# Substitutions in an antibody Fv modelled against a ParE-like toxin

The target was the ParE-like toxin of a Cupriavidus toxin/antitoxin system.

Target sequence: MKLLWTPQALKQRIAIRSFIAQHDPIAAVRMERRLNEAAARLLHFPELGTASRCTGAREYVAHEHYRLIYEFNEGVIWIIGIAHTSRRSL

Starting Fv, numbered sequentially along each chain: VH: EVQLVESGGGLVQPGGSLRLSCAASGFTSSEDPQHWVRQAPGKGLEWVAYIIPSLDFTSYADSVKGRFTISADTSKNTAYLQMNSLRAEDTAVYYCARTVIDDGDDEKPENRLNLDYWGQGTLVTVSS VL: DIQMTQSPSSLSASVGDRVTITCRASQSIGNNLAWYQQKPGKAPKLLIYSASSLYSGVPSRFSGSRSGTDFTLTISSLQPEDFATYYCQQYGNSLLTFGQGTKVEIK

In silico complex, binder last:
Amino acid sequence: MKLLWTPQALKQRIAIRSFIAQHDPIAAVRMERRLNEAAARLLHFPELGTASRCTGAREYVAHEHYRLIYEFNEGVIWIIGIAHTSRRSL
Amino acid sequence: EVQLVESGGGLVQPGGSLRLSCAASGFTSSEDPQHWVRQAPGKGLEWVAYIIPSLDFTSYADSVKGRFTISADTSKNTAYLQMNSLRAEDTAVYYCARTVIDDGDDEKPENRLNLDYWGQGTLVTVSS
Amino acid sequence: DIQMTQSPSSLSASVGDRVTITCRASQSIGNNLAWYQQKPGKAPKLLIYSASSLYSGVPSRFSGSRSGTDFTLTISSLQPEDFATYYCQQYGNSLLTFGQGTKVEIK
Repeated sequence: MKLLWTPQALKQRIAIRSFIAQHDPIAAVRMERRLNEAAARLLHFPELGTASRCTGAREYVAHEHYRLIYEFNEGVIWIIGIAHTSRRSL
Repeated sequence: EVQLVESGGGLVQPGGSLRLSCAASGFTSSEDPQHWVRQAPGKGLEWVAYIIPSLDFTSYADSVKGRFTISADTSKNTAYLQMNSLRAEDTAVYYCARTVIDDGDDEKPENRLNLDYWGQGTLVTVSS
Repeated sequence: DIQMTQSPSSLSASVGDRVTITCRASQSIGNNLAWYQQKPGKAPKLLIYSASSLYSGVPSRFSGSRSGTDFTLTISSLQPEDFATYYCQQYGNSLLTFGQGTKVEIK
């Protein structure tokens, strides 16, 4: 079982932690811990996220404000993005 | 207990470069902010920069932005300050300092960036 | 940048006096303020964090308080070892700043 981050997802992760750190560095450290813990849970339980009916993507609520967008195929998890929780799929 | 020891200070000409090091001993975390603070002779404290190694996040005072670069080597418990394009007003004692982040749970985190531990300082003199 | 205006710049006091030092932030920083003591030739030492929390090992004669953007360090009964320079420091964002310092001298 492998878990990988796309370049786009890594760019989003860096932007999120940098934004938080400029206002509250300790909160940025804790956000990174939360995202790591969420990714570790997906590595053990790849189907925890809610599946999209139109794509192969899943969404897992990692934090009050953030969801991990990922795909799981043949023992590989790709984190393809991070979305803000207030933005919802209809 | 954390102990911090600065090194690399000395005399340098204007426009020159110098690299300061801050070695830490004791229990440390790559999540702890590591700072440089300077004090010109007879003057007050001026914060220079910090790095949070686990985030690869840096912040610089406007007075040094573009000339100074802070970095860390977590495998050696050492922070660095690369100082380029040095000026006479950069003459100061340079202290390294460290914030210790409380490892409390997420529901009520401590949101502080005070300077818990300080080194003894290293003198940088920029003079012709 | 958040500017910290510290006052007075110096004061003279006798052992046993009550001493008050103030800092004013140029904008709201919540409780994100620390106080330090520095003696000549030595590094600063943390006294107060989060505006009013006493750091471990600091005598209880030191206290801090906040009213809006105004912060106060109080020494209830000055001791001989308290003659030093005191600094406030804000950490309301990622750009840290110190007050100018207050030198407490023997009268």

All structures and binding changes came from a prediction model's assessment of each variant's interface, not from measurement.

## CDR-H3 at target Asp24 and CDR-H2 along the helices

The first mutant carried phenylalanine in place of VH Asn111, a CDR-H3 residue that rested against target Asp24. Predicted affinity fell, and the starting design was retained. The mutant could not be placed reliably on the target, so no contacts explained the loss, although an aromatic ring was plausibly a poor neighbour for a carboxylate.

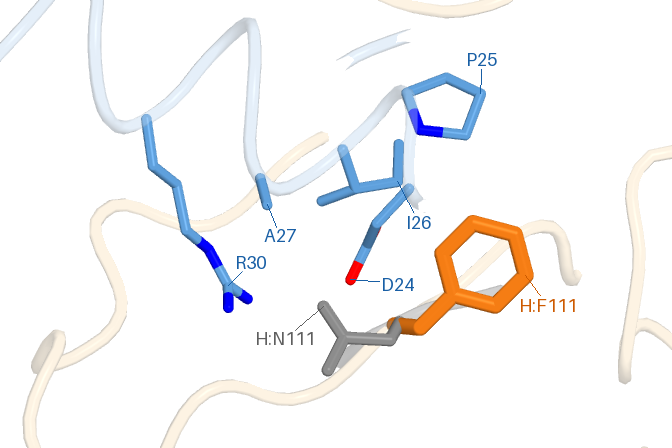
Phenylalanine (orange) in place of VH Asn111 (gray), with target Asp24, Ile26 and Arg30 among the residues in blue. These views use one predicted model apiece and draw its polar contacts as dashes; only those that persist from model to model count as bonds in the text.

The next mutant combined asparagine in place of VH Leu55 with aspartate in place of VH Gly104. Leu55, in CDR-H2, lay against target Ala28, Val29 and Glu32 and made a backbone hydrogen bond to target Arg17, while Gly104, in CDR-H3, only grazed target Arg30. The pair underperformed in silico and was dropped. Its binding position was uncertain, and either the loss of a nonpolar side chain or the added charge could have been responsible.

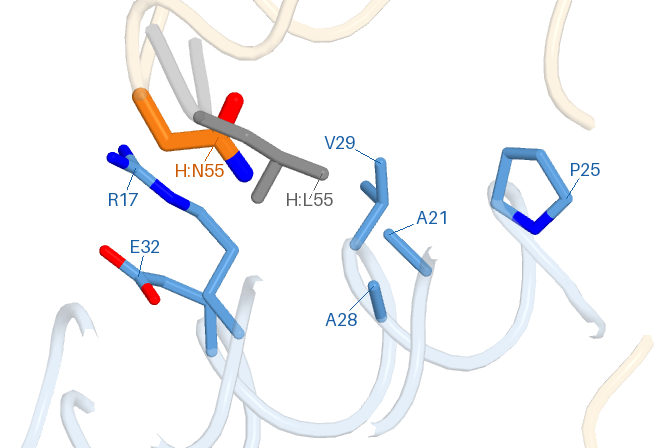
Asparagine in place of VH Leu55, near target Arg17, Ala28, Val29 and Glu32.

Isoleucine in place of VH Leu55 was then tested alone against the same patch. Computed binding went up sharply, and this became the best design so far. Ile55 preserved the leucine's contacts and also packed against target Arg17. Because the two residues are isomers, the gain probably came from shape, with branching nearer the backbone fitting this helical surface more closely.

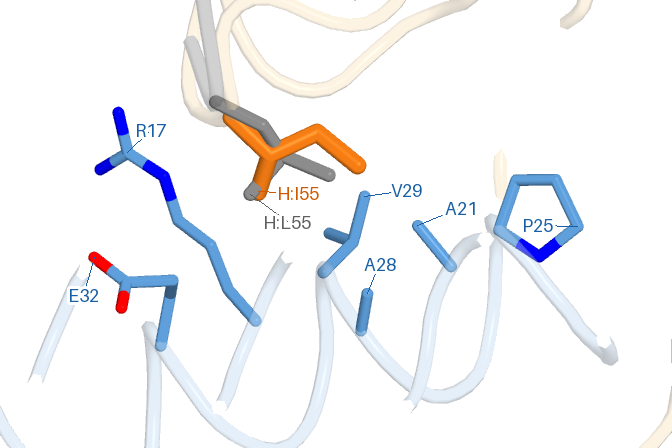
Isoleucine in place of VH Leu55, near target Arg17, Ala28, Val29 and Glu32.

## Around target Arg33, Asp24 and Ile26

Phenylalanine in place of VH Ser54 was paired with tyrosine in place of VH Asp103. In the best design so far, Ser54 had only marginal contact with target Arg17 and Val29, as did Asp103 with target Arg33. Predicted affinity rose, and both substitutions were carried forward.

Phe54 lay across target Val29, Glu32 and Arg33, and Tyr103 also met Arg33. Packing was gained at VH Glu31, Phe57 and Leu113, although VH Glu110 lost its backbone hydrogen bond to target Arg30. The rings probably covered nonpolar parts of the helix that the shorter residues had left exposed, but neither could be credited individually.

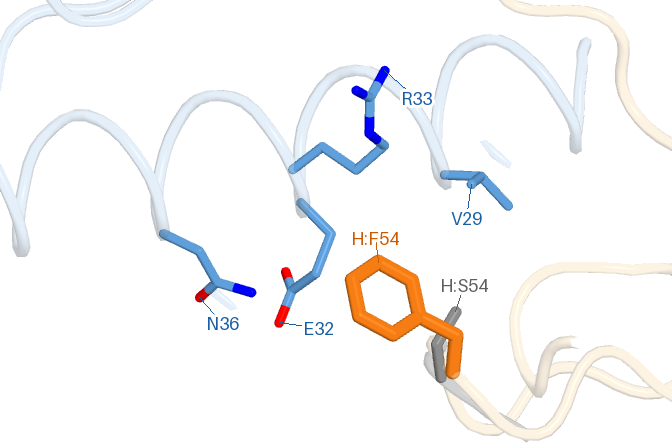
Phenylalanine in place of VH Ser54, with target Val29, Glu32, Arg33 and Asn36.

Lysine in place of VH Asn111 altered a residue that both touched and hydrogen-bonded to target Asp24. The substitution was predicted to be neutral and was not adopted. Lys111 stayed against Asp24 and bonded instead to the backbone of target His23, apparently exchanging one polar interaction for another of similar value.

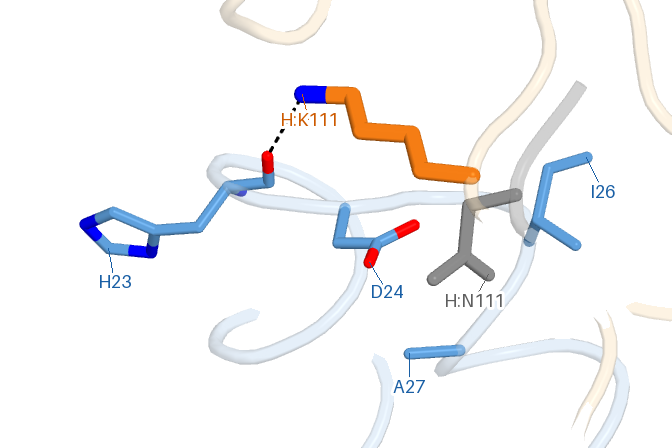
Lysine in place of VH Asn111, with target His23, Asp24, Ile26 and Ala27.

Another mutant had leucine in place of VH Glu31 and valine in place of VH Arg112. Glu31, in CDR-H1, packed against target Val29 and Arg33 and formed a salt bridge with the latter, whereas Arg112 merely brushed target Ile26. Computed binding went down steeply, and the pair was discarded.

Leu31 made no lasting contact, Val112 remained marginal, and VH Phe57, VH Leu113 and VL Ser94 lost interactions. The missing salt bridge seemed the likeliest cause, though the substitutions were not separated.

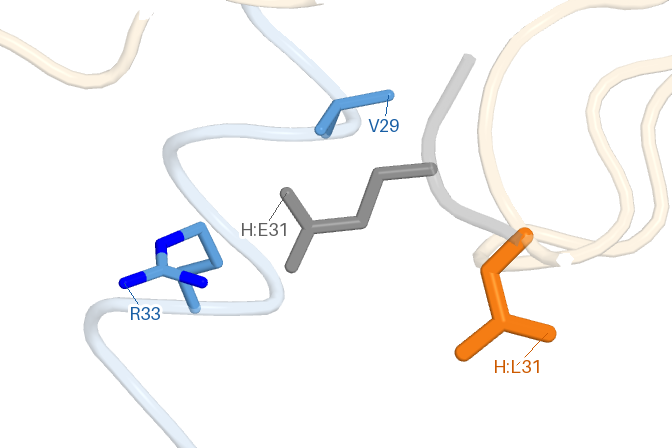
Leucine in place of VH Glu31, with target Val29 and Arg33.

Valine in place of VH Ile101 was next combined with lysine in place of VH Asn111. Ile101, in CDR-H3, contacted target Ile26 and Val29, and Asn111 bonded to target Asp24. Predicted affinity was essentially unchanged, so the best design so far stood. Val101 reached only Ile26, Lys111 again bonded to the target His23 backbone, and VH Tyr103 gained contact with target Val29 and Arg30, perhaps compensating for the shorter valine.

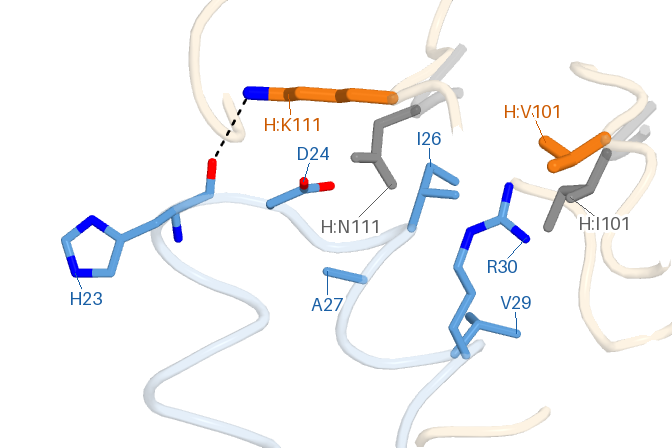
Lysine in place of VH Asn111 and valine in place of VH Ile101, with target His23, Asp24, Ile26 and Val29.

Valine in place of VH Ile101, beside target Ile26 and Val29, was also paired with isoleucine in place of VH Tyr50, a CDR-H2 residue that scarcely reached target Pro25. This mutant outperformed the best design so far in silico, and both substitutions were kept.

Ile50 had no persistent target contact, and Val101 retained Ile26. Elsewhere, VH Asp56 gained a salt bridge with target Arg17, VH Ile52 met target Pro25 and VH Tyr103 met target Val29, while VH Phe57 and VL Ser94 released target Gln22. Removing the bulky tyrosine may have let CDR-H2 settle differently, but Ile50 was never tested alone.

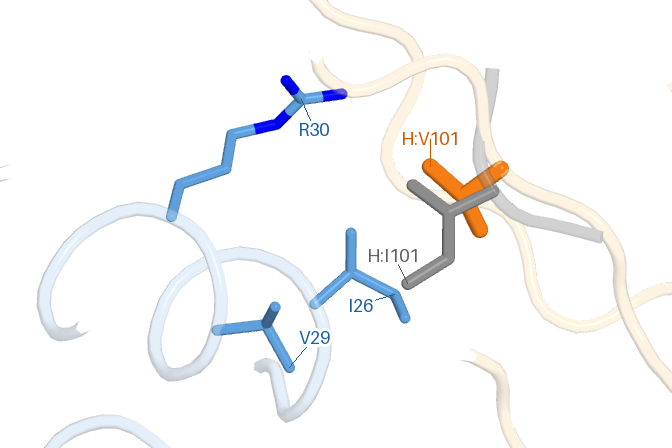
Valine in place of VH Ile101, with target Ile26, Val29 and Arg30.

## Aromatic positions in CDR-H2 and CDR-H3

Arginine in place of VH Phe57 was introduced with lysine in place of VH Tyr103. Phe57 had covered target Ala21 and Pro25, and Tyr103 had spanned target Val29, Arg30 and Arg33. The pair was predicted to be strongly deleterious and was rejected. No dependable model of the complex emerged, but trading rings for positive charges beside an arginine-rich surface could have both removed packing and added repulsion.

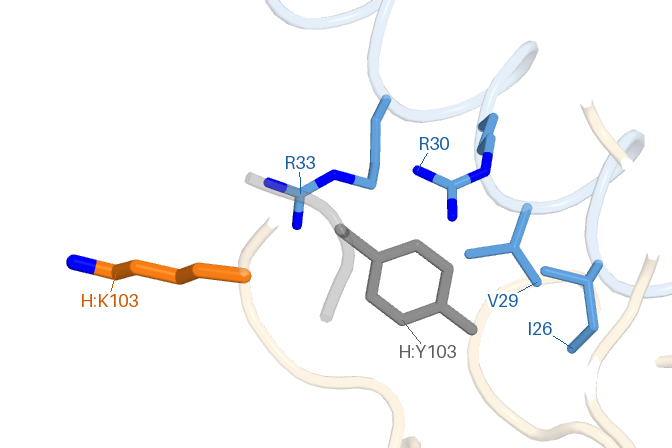
Lysine in place of VH Tyr103, overlaid on the earlier design's pose, with target Val29, Arg30 and Arg33.

The following mutant had aspartate in place of VH Tyr103 and tyrosine in place of VH Asn111. Tyr103 lay on target Val29, Arg30 and Arg33, while Asn111 by now hydrogen-bonded to target Asp24 and Arg30 and touched Ile26. Predicted affinity fell, and neither substitution was kept. Despite its complementary charge, Asp103 made no stable contact, and Tyr111 retained only Ile26. Lost packing and lost hydrogen bonds may both have contributed.

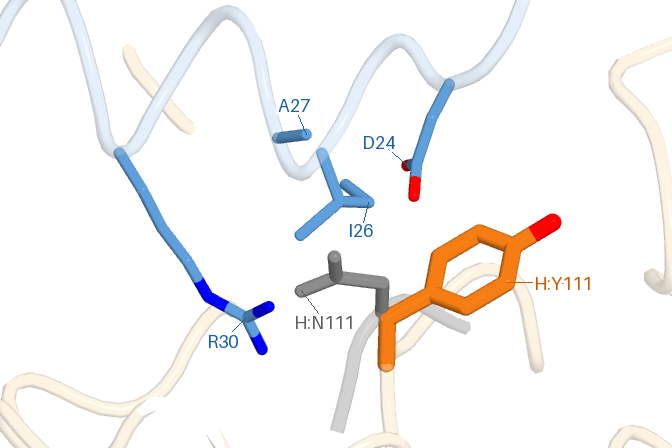
Tyrosine in place of VH Asn111, with target Asp24, Ile26, Ala27 and Arg30.

Methionine in place of VH Phe54 came with leucine in place of VH Asn111. These replaced the ring on target Val29, Glu32 and Arg33 and the amide bonded to target Asp24 and Arg30. Computed binding went down, and the mutant was set aside.

Met54 no longer touched Val29, Leu111 contacted only target Pro25, and VH Glu110 lost its backbone bond to Arg30. The result fitted a preference for a non-aromatic hydrogen-bond donor at VH 111, although the methionine could also have mattered.

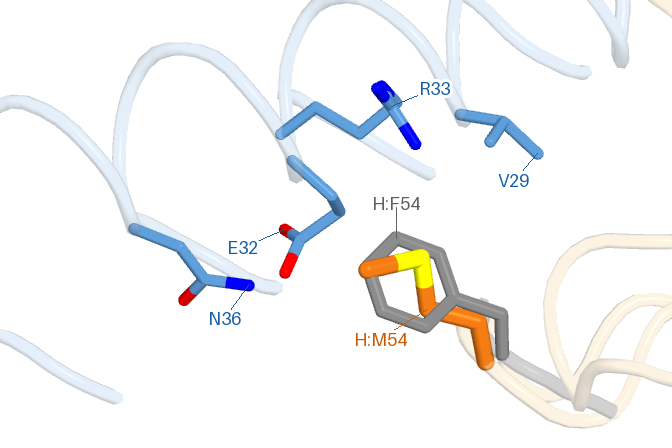
Methionine in place of VH Phe54, with target Val29, Glu32, Arg33 and Asn36.

## CDR-H2 and the CDR-L3 edge

Leucine in place of VH Ile55 restored the starting residue where isoleucine packed against target Arg17, Ala28, Val29 and Glu32. Predicted affinity fell sharply, so isoleucine stayed.

Leu55 kept the backbone bond to Arg17 but not the packing against it. Also lost were the VH Asp56 salt bridge, the VH Ile52 contact with target Pro25 and the VH Asn111 bond to target Asp24. Side-chain shape here thus appeared to influence how the wider interface was seated.

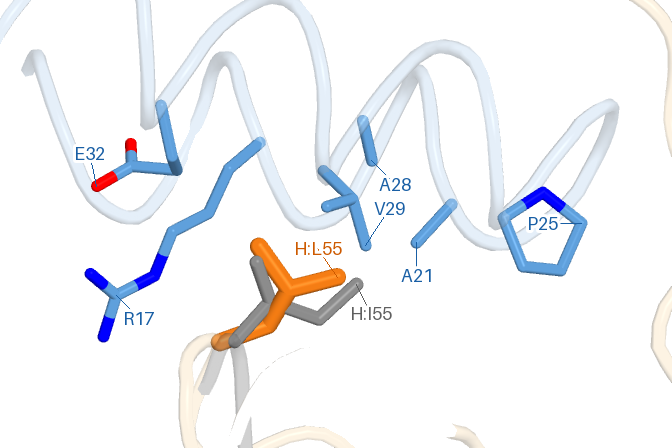
Leucine in place of VH Ile55, with target Arg17, Ala28, Val29 and Glu32.

Aspartate in place of VH Phe54 was combined with lysine in place of VL Ser94. Phe54 sat on target Val29, Glu32 and Arg33, and Ser94, in CDR-L3, touched target Pro25. The mutant greatly underperformed in silico and was dropped. Its contacts could not be assigned with confidence. A carboxylate near Glu32, the missing ring or crowding by lysine were all possible causes.

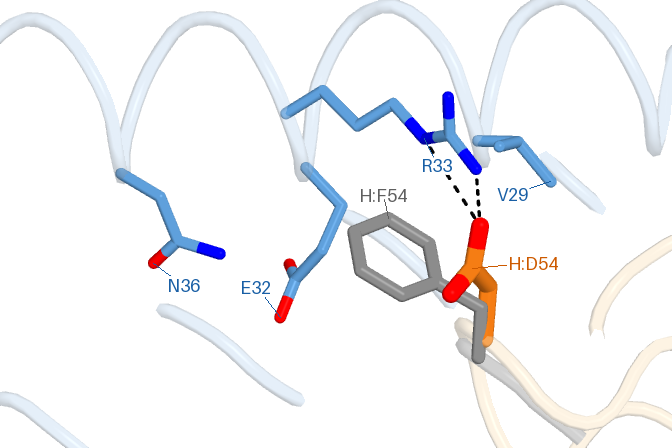
Aspartate in place of VH Phe54, with target Val29, Glu32, Arg33 and Asn36.

## The surface around target Pro25 and Ile26

Glutamate in place of VH Val101 was paired with isoleucine in place of VH Leu113. Both original CDR-H3 residues contacted target Ile26, and Leu113 also met target Pro25. Computed binding went down markedly, and the pair was not retained.

Neither new residue held a steady contact. Salt bridges appeared from VH Asp106 to target Arg30 and from VH Arg112 to target Asp24, while VH Pro109 and Glu110 lost interactions with Arg30. The new charge pairs apparently could not make up for the lost, largely nonpolar contacts.

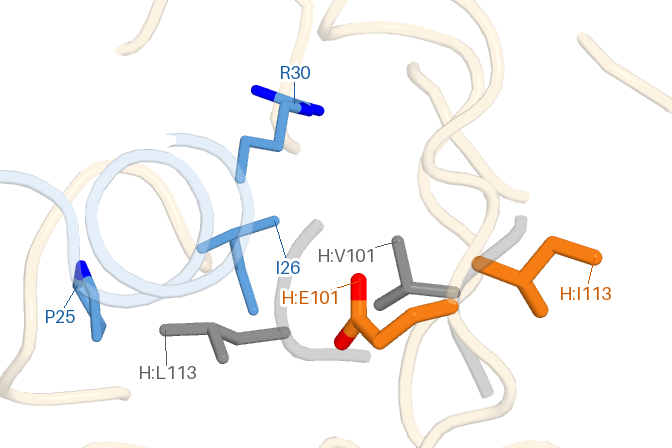
Glutamate in place of VH Val101 and isoleucine in place of VH Leu113, with target Pro25, Ile26 and Arg30.

Glutamate in place of VH Pro33 was tested with histidine in place of VH Tyr103. Pro33, in CDR-H1, rested on target Ile26, and Tyr103 on target Val29, Arg30 and Arg33. The combination was predicted to be highly deleterious and was rejected. Without a reliable binding position the cause remained open, but charge beside Ile26, a less rigid loop or a smaller ring could each have played a part.

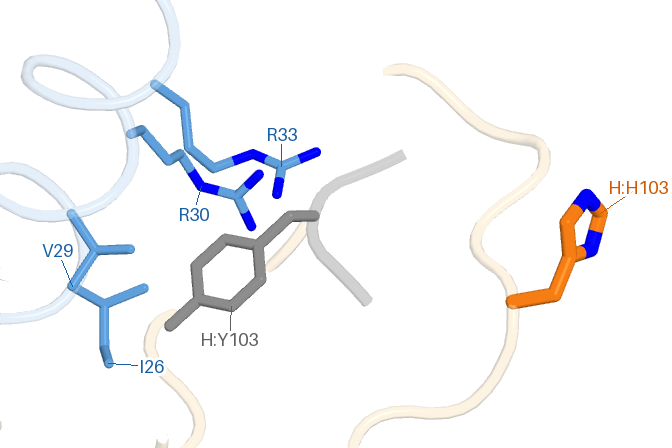
Histidine in place of VH Tyr103, overlaid on the earlier design's pose, with target Ile26, Val29, Arg30 and Arg33.

## The complete interface

The best design overall carried VH Ile50, Phe54, Ile55, Val101 and Tyr103, with VL unchanged. Its interface was modelled with confidence, and its predicted affinity far exceeded that of the starting Fv.

Final sequence: VH: EVQLVESGGGLVQPGGSLRLSCAASGFTSSEDPQHWVRQAPGKGLEWVAIIIPFIDFTSYADSVKGRFTISADTSKNTAYLQMNSLRAEDTAVYYCARTVVDYGDDEKPENRLNLDYWGQGTLVTVSS VL: DIQMTQSPSSLSASVGDRVTITCRASQSIGNNLAWYQQKPGKAPKLLIYSASSLYSGVPSRFSGSRSGTDFTLTISSLQPEDFATYYCQQYGNSLLTFGQGTKVEIK

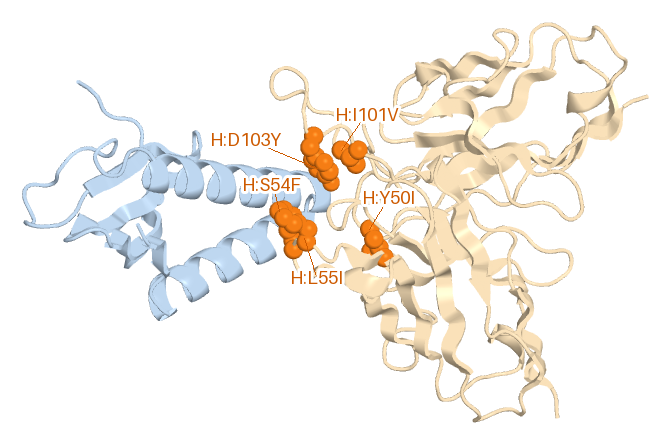
The final complex, with the target in pale blue, the binder in pale orange and the side chains that differ from the start as orange spheres.

The predictions favored close nonpolar cover of target Pro25, Ile26 and Val29, bordered by polar partners. The clearest preference was for isoleucine over leucine at VH 55. Evidence from paired substitutions supported aromatic rings at VH 54, 57 and 103, and nonpolar VH Pro33, Val101 and Leu113 around target Ile26, with a smaller residue than tyrosine possibly helping at VH 50.

At the border, the predictions favored acidic VH Glu31 and Asp56 opposite target Arg33 and Arg17, respectively, and asparagine or lysine at VH 111 beside target Asp24. They disfavored mutants that put charge into the packing positions, or that replaced VH Glu31 or Asn111 with nonpolar or aromatic side chains.